Client: The target is the tail terminator protein: MSTVTLAAQAIAKAALTGVPVSSIVTNDPARFVRITRIGGPRERFLDRARILVECYGSKPSGSPDTGWSETAATTLADAFQAASSGGPWAGLWVTDWSPDSLSDYANPDYPKHARFQFTGTLFVLRS

The starting nanobody is: EVQLLESGGGEVQPGGSLRLSCAASGFTFSDGSMSWYRQAPGKQREWVSVIFPIGGALYAESVKGRFTISRDNAKNTLYLQMSSLRAEDTAVYYCAKRGNYSEGYYGYYWGQGTLVTVKP

The two are predicted to dock like this:
């Protein structure tokens, strides 16, 4: 697990109280977030990590919860923007956030969940 | 139309407490993130805190543990409880709402601000 992913997870956990957040998710909870590094250059003093954030939501009835999933995704996009004002997250200094795209795209491996996902670049100072 | 009206500012001694309020109207208050910013004389406006519709909150490092953001959706009111106030907290505090892209606005809506002065 990359150190930038730990910072992104810390931000997401603060924004979505009680929602599991990790790069690997087990037990398929009704609501969870997966954060994955999908690219971006690591320069000597600055990591420009491109991340994928997936917000999965299901209803107690076992059907997709698109309302929650979309609200979670827009909440996390706002959280990354706010966190980019500076400050440590998981011991890393986050300096900027550059959003890319947001999409509603179901994952056939999770048929009971809606998935709203977005990408962006999280800028983190390297020591 | 979006209207934000801050209140609760005033003079306080170091170590004191204040609670700021922001009365909001013209939008569905419970659907979006709400923020506090502040601007000290001669400085850029800086982010203080944000509260999210799914219950989370974030704080600038300089105010963590001293300030608490909250909201009352029944009263359409945003709050900032400030404690352990320091001289560097002296600023005009602004309530802010991010614009809704579906309504064609991309910036923030701002209130007029409320002045907090921490004097020795």
């Amino acid at each position: 697990m990359s150190t930038v992913t730990l910072a992104a997870q810390a931000i997401a956990k603060a924004a979505l109280t009680g929602v599991p957040v990790s790069s690997i998710v087990t037990n398929d909870p009704a609501r969870f977030v997966r954060i994955t590094r999908i690219g971006g250059p690591r320069e000597r003093f600055l990591d420009r990590a491109r991340i994928l954030v997936e917000c999965y939501g299901s209803k107690p009835s076992g059907s997709p919860d698109t309302g929650w999933s979309e609200t979670a995704a827009t909440t996390l996009a706002d959280a990354f923007q706010a966190a980019s004002s500076g400050g440590p997250w998981a011991g890393l200094w986050v300096t900027d956030w550059s959003p890319d795209s947001l999409s509603d795209y179901a994952n056939p491996d999770y048929p009971k969940h809606a998935r709203f996902q977005f990408t962006g670049t999280l800028f983190v100072l390297r020591s | 139309e979006v209207q934000l009206l801050e209140s609760g500012g005033g003079e306080v001694q170091p170590g004191g407490s204040l609670r700021l309020s922001c009365a909001a109207s013209g939008f569905t208050f419970s659907d979006g993130s709400m923020s506090w910013y502040r601007q000290a004389p001669g400085k850029q406006r800086e982010w203080v805190s944000v509260i999210f519709p799914i219950g989370g909150a974030l704080y600038a490092e300089s105010v963590k543990g001293r300030f608490t953001i909250s909201r009352d959706n029944a009263k359409n009111t945003l709050y900032l409880q400030m404690s352990s106030l320091r001289a560097e907290d002296t600023a005009v505090y602004y309530c802010a709402k991010r614009g809704n892209y579906s309504e064609g606005y991309y910036g923030y809506y701002w209130g007029q601000g409320t002045l907090v002065t921490v004097k020795p």

Consultant: All structures and binding outcomes here are computational estimates, and none has been measured.

Client: Numbering sequentially along each chain, what does I54T do in the nanobody's CDR2?

Consultant: I54 rests against target L16, W68, T71 and A72. The mutation is expected to reduce affinity. No reliable placement emerges, but threonine may cover this largely nonpolar patch less well.

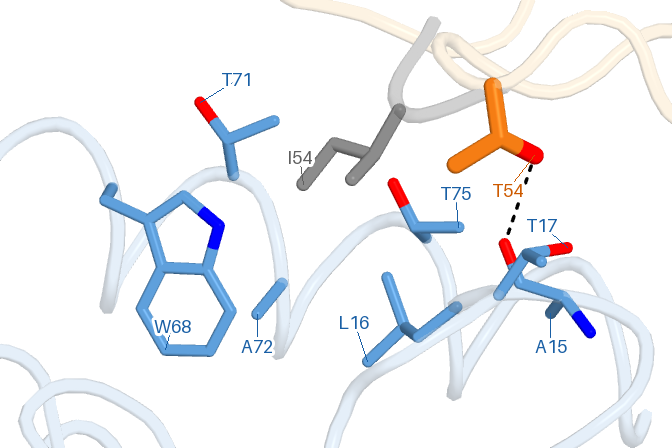
I54T near target L16, W68 and T71, with the old side chain gray, the new one orange and target residues blue. Here and below, any dashes link polar atoms that lie close in one sampled model; the discussion ignores those that don't recur across predictions.

Client: What about S33I, F52H and G56Q together?

Consultant: S33 hydrogen-bonds to target D78, F52 contacts target A15, T75, D78 and A79, and G56 shares a backbone hydrogen bond with target A15. Predicted binding is much weaker. The complex is uncertain, and no single mutation can be blamed.

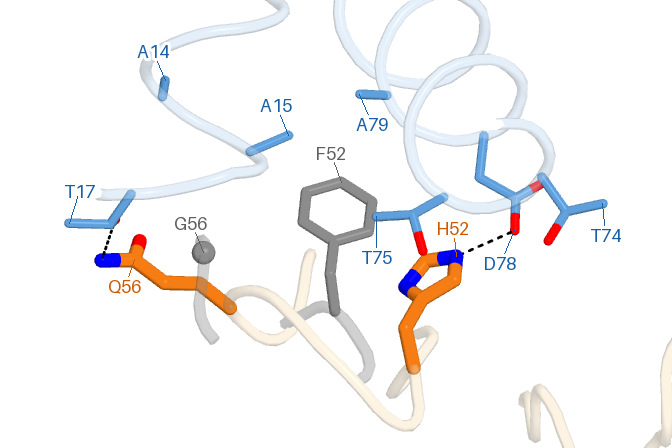
F52H and G56Q near target A15, T75 and D78.

Client: And G56V alone?

Consultant: This replaces the glycine bonded to target A15's backbone. It comes out far behind, with no dependable geometry. Valine may fit poorly with the loop as this parent arranges it.

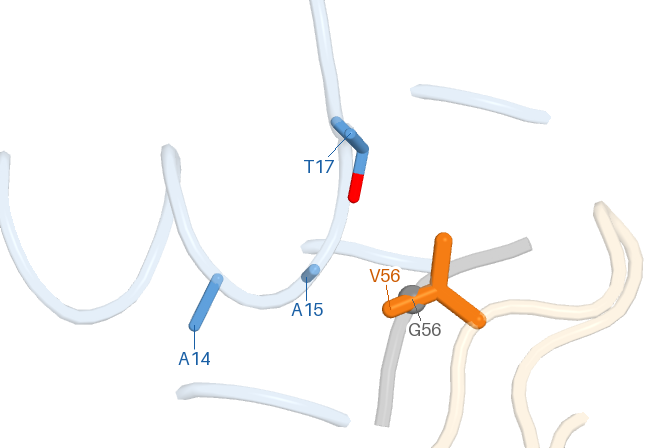
G56V beside target A14, A15 and T17.

Client: How do G32Y, I54N and S102F fare?

Consultant: Of these, only I54 has steady contacts, on the patch around target W68. The variant is predicted to boost binding and becomes the parent. The nanobody shifts: Y32 meets target T71, while N54 hydrogen-bonds to target T17 and the backbone of A14 and A15. F102 finds no steady partner. The new bonds may help, though no mutation is tested alone.

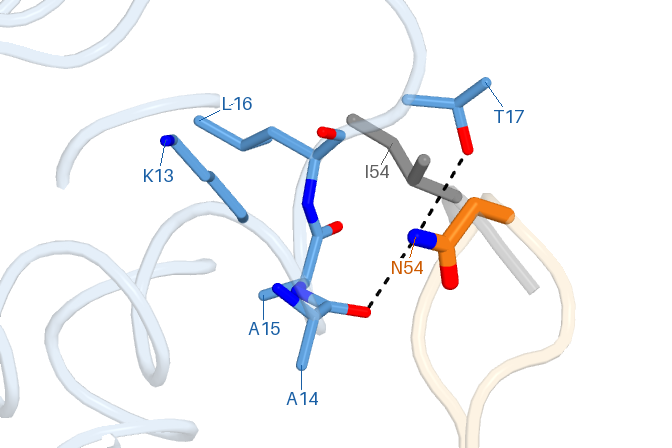
I54N near target A14, A15 and T17, with the old binder laid onto the new pose.

Client: From that parent, what about P53G, N100H and Y105A?

Consultant: P53 grazes target T75, N100 grazes target E70, and Y105 leans on target L102. The set is expected to reduce affinity sharply. Its contacts are unresolved; a floppier CDR2 or the missing aromatic ring could contribute.

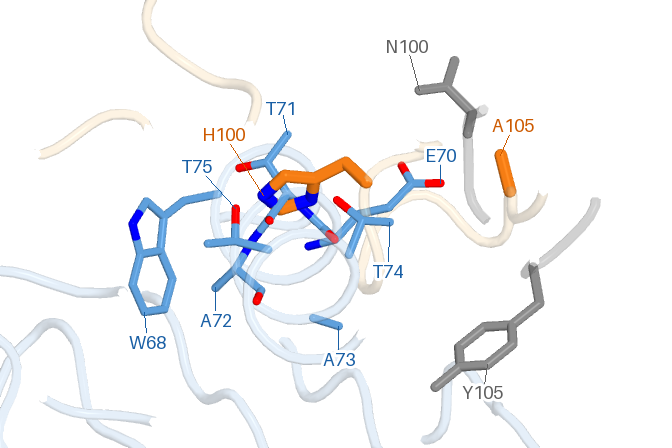
Y105A and N100H overlaid on the earlier pose, near target E70 and T74.

Client: And F52Y, Y59N and Y108S?

Consultant: F52 lies against target A15, D78 and A79, Y59 brushes target S85, and Y108 hydrogen-bonds to target D78. This variant falls far behind and cannot be placed reliably. Crowding from the added hydroxyl at 52, or losing Y108's bond, might be responsible.

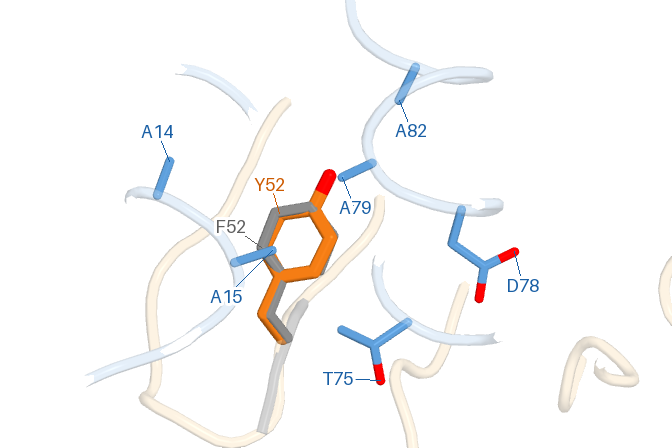
F52Y overlaid on the earlier pose, near target A15, D78 and A79.

Client: What happens with F52S, N54M and Y106Q?

Consultant: Besides F52's packing and N54's hydrogen bonds, this involves Y106, which touches target P99 and bonds to target D100's backbone. Predicted binding is weaker. In a shifted pose, S52 bonds to target A15's backbone, M54 occupies the old isoleucine patch, and Q106 has no steady contact. The gains probably fail to repay the lost rings and bonds.

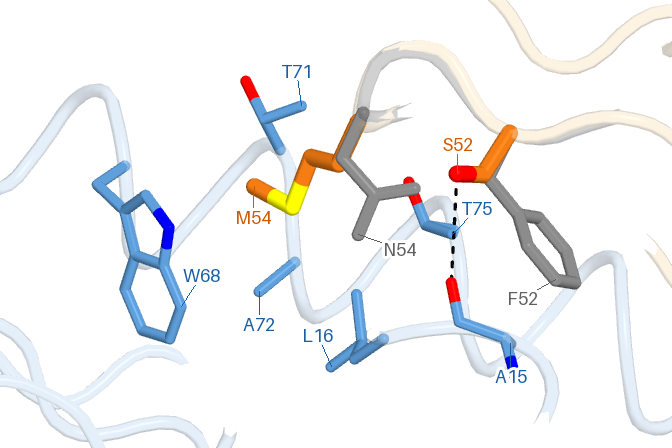
N54M and F52S near target A15, L16 and W68, with the old binder laid onto the new pose.

Client: What about just N54T?

Consultant: N54 bonds to target A14, A15 and T17. The mutation is predicted to diminish binding. Threonine keeps the bond to target A15 and touches L16, but the nanobody moves, and its K64 loses a bond to target S85. The lost hydrogen bonds may explain the decline.

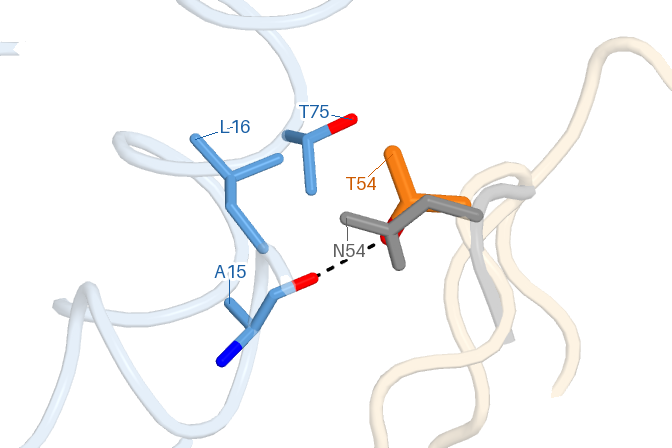
N54T near target A15 and L16, with the old binder laid onto the new pose.

Client: And N100L, in CDR3?

Consultant: N100 only skims target E70. Leucine is expected to enhance affinity and is carried forward. It settles against E70, probably using the nonpolar stretch of that glutamate's side chain.

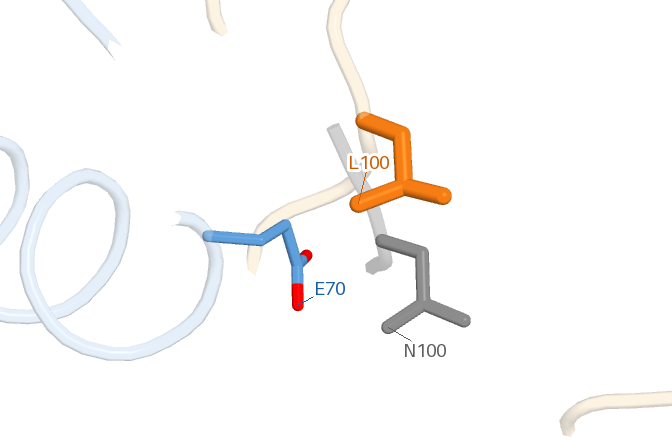
N100L beside target E70.

Client: How about L58F, Y101F and Y105F?

Consultant: L58 contacts target A82, Y101 contacts target L102 and F116, and Y105 now brushes target P99 and D100. Predicted binding is about the same, so the parent stays. F58 adds target W89, F101 adds contacts including target E70, and F105 reaches target T74, A77, L102 and F118. The contacts don't explain why this extra packing brings no gain.

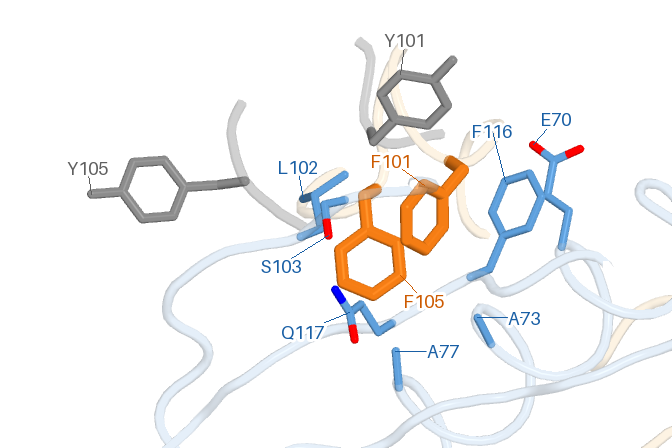
Y101F and Y105F near target E70, L102 and F116.

Client: What do Y32N, S33Y and Y101N do?

Consultant: Y32 bonds to target E70 and touches T71, S33 bonds to target D78, and Y101 sits on target L102 and F116. The variant comes out far behind, without a trustworthy placement. Tyrosine may be too bulky at 33, though two aromatic contacts are also removed.

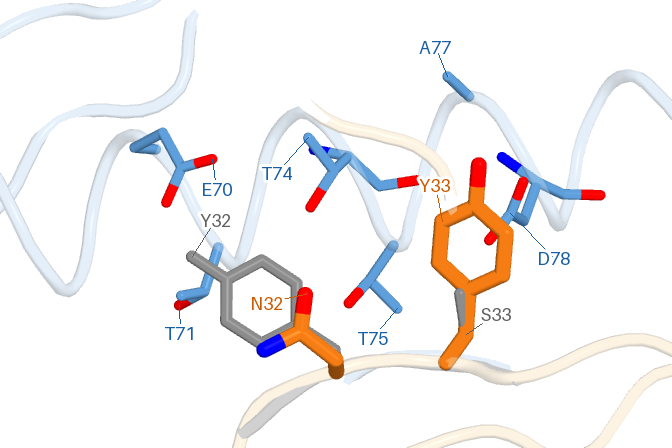
S33Y and Y32N overlaid on the earlier pose, near target E70, T71 and D78.

Client: And D31S, F52L and L100F?

Consultant: D31 touches target T71, F52 sits against target A15, D78 and A79, and L100 meets target E70. These mutations are predicted to diminish binding greatly. The geometry is unclear, but leucine may substitute poorly for the flat ring at 52.

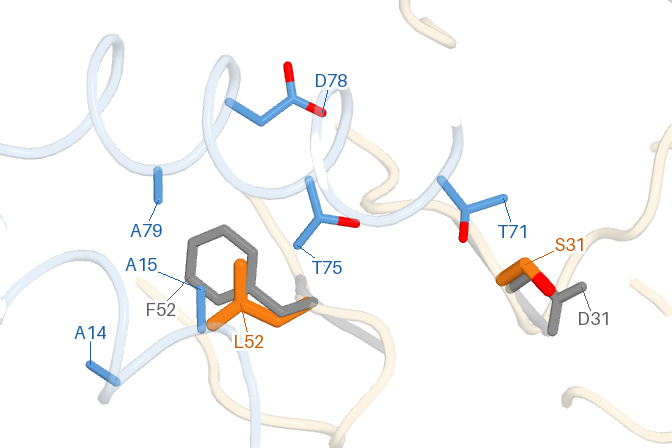
F52L and D31S overlaid on the earlier pose, near target A15, T71 and D78.

Client: What does N54T do with L100 in place?

Consultant: N54 still bonds to target A14, A15 and T17. Predicted binding is much weaker, and no pose is convincing. In this parent, the shorter threonine may be unable to reproduce the amide's bonds.

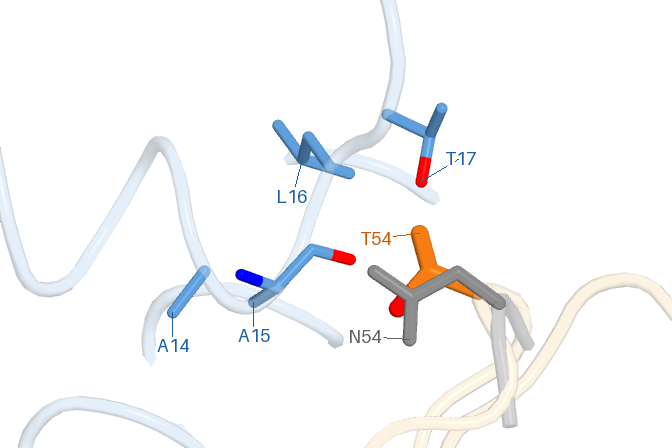
N54T overlaid on the earlier pose, near target A14, A15 and T17.

Client: And G56V on this parent?

Consultant: G56 has no consistent target contact here. Valine is expected to reduce affinity substantially. With no reliable complex, contacts offer no explanation; glycine's backbone freedom may matter in this setting.

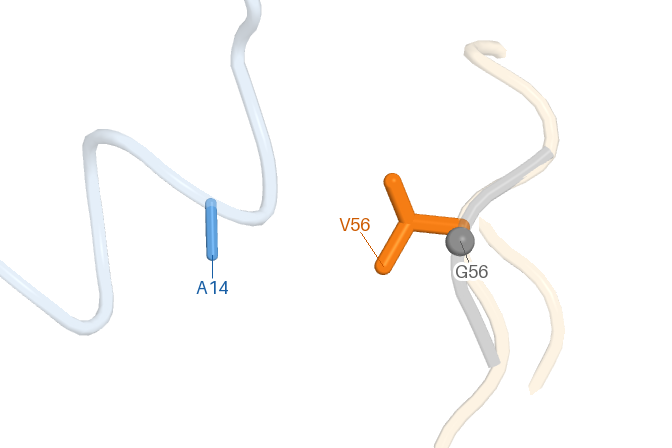
G56V beside target A14.

Client: What about L58I, R98N and Y108L?

Consultant: L58 touches target A82. R98 lies along target T74 and A77, bonds to Q81 and forms a salt bridge with D78, which also accepts a bond from the nanobody's Y108. The variant lands far behind, its placement uncertain. Removing two partners of that carboxylate is a plausible cause.

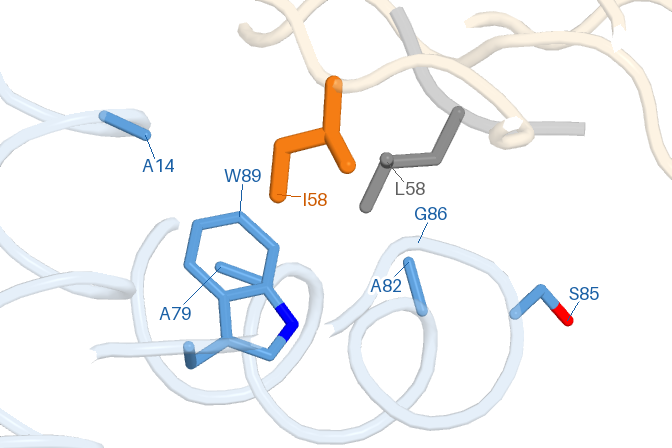
L58I near target A82, S85 and W89.

Client: How do Y32G, N54T and G56V fare together?

Consultant: Y32 engages target E70 and T71, N54 bonds to target A14, A15 and T17, and G56 has no steady partner. Predicted binding is much stronger, making this the parent. T54 bonds to target A14's backbone and nestles along A14 through T17, while V56 also touches A14. In CDR1, D31 gains target W68 and S33 gains target T75. Since N54T and G56V each fall behind alone, the mutations appear to depend on one another. Perhaps removing the tyrosine lets both loops settle, but no variant isolates that.

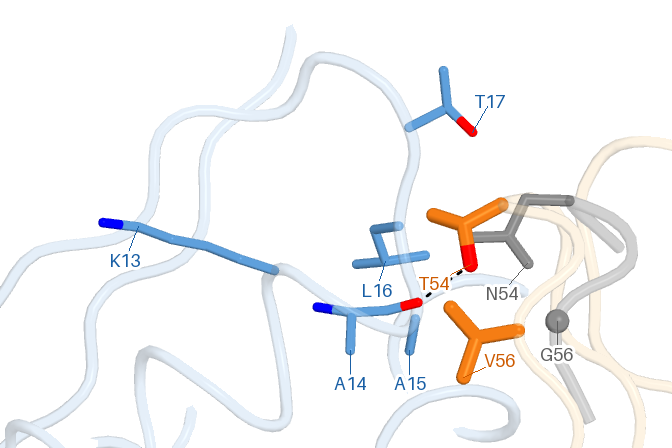
N54T and V56's mutation, G56V, near target A14, A15, L16 and T17.

Client: And G32A?

Consultant: G32 lightly touches target T71 and T75. Predicted binding is essentially unchanged, so glycine stays. Alanine makes the same glancing contacts, while D31 trades target W68 for a backbone hydrogen bond to target T75. A methyl group seems tolerated.

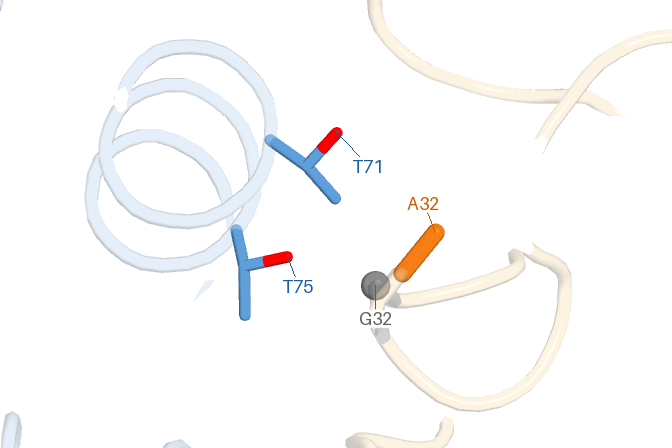
G32A beside target T71 and T75.

Client: Which design is best overall?

Consultant: The one carrying I54T, G56V, N100L and S102F relative to the start, with far stronger predicted binding: EVQLLESGGGEVQPGGSLRLSCAASGFTFSDGSMSWYRQAPGKQREWVSVIFPTGVALYAESVKGRFTISRDNAKNTLYLQMSSLRAEDTAVYYCAKRGLYFEGYYGYYWGQGTLVTVKP

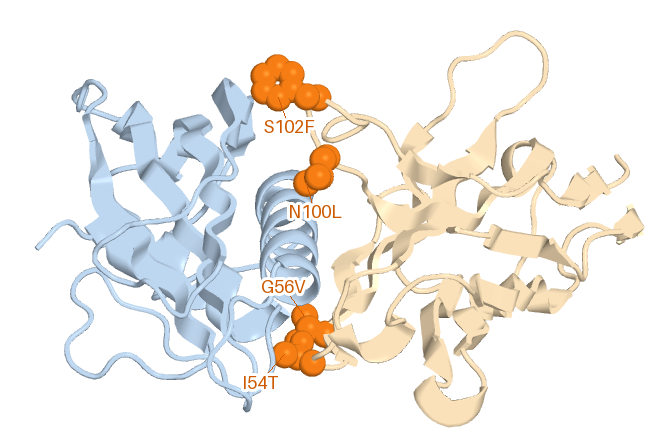
The final complex, with the target pale blue, the binder pale orange and side chains that differ from the start as orange spheres.

Client: What does this target want from a binder?

Consultant: The predictions favor surrounding the target's helical D78 with a small hydrogen-bond donor, S33, a positive charge, R98, and the hydroxyl of Y108. Nonpolar packing flanks these: F52 on target A15 and A79, W47 and L58 around target A82, Y106 on target P99, and L100 against target E70, L102 and F116.

They also favor compact, branched T54 and V56 against target A14 and its neighbors, though these come out ahead only together, with a small residue at 32. Avoid introducing either alone. Be wary of enlarging S33, replacing F52 or stripping away target D78's partners, bearing in mind that those warnings rest on variants with several mutations.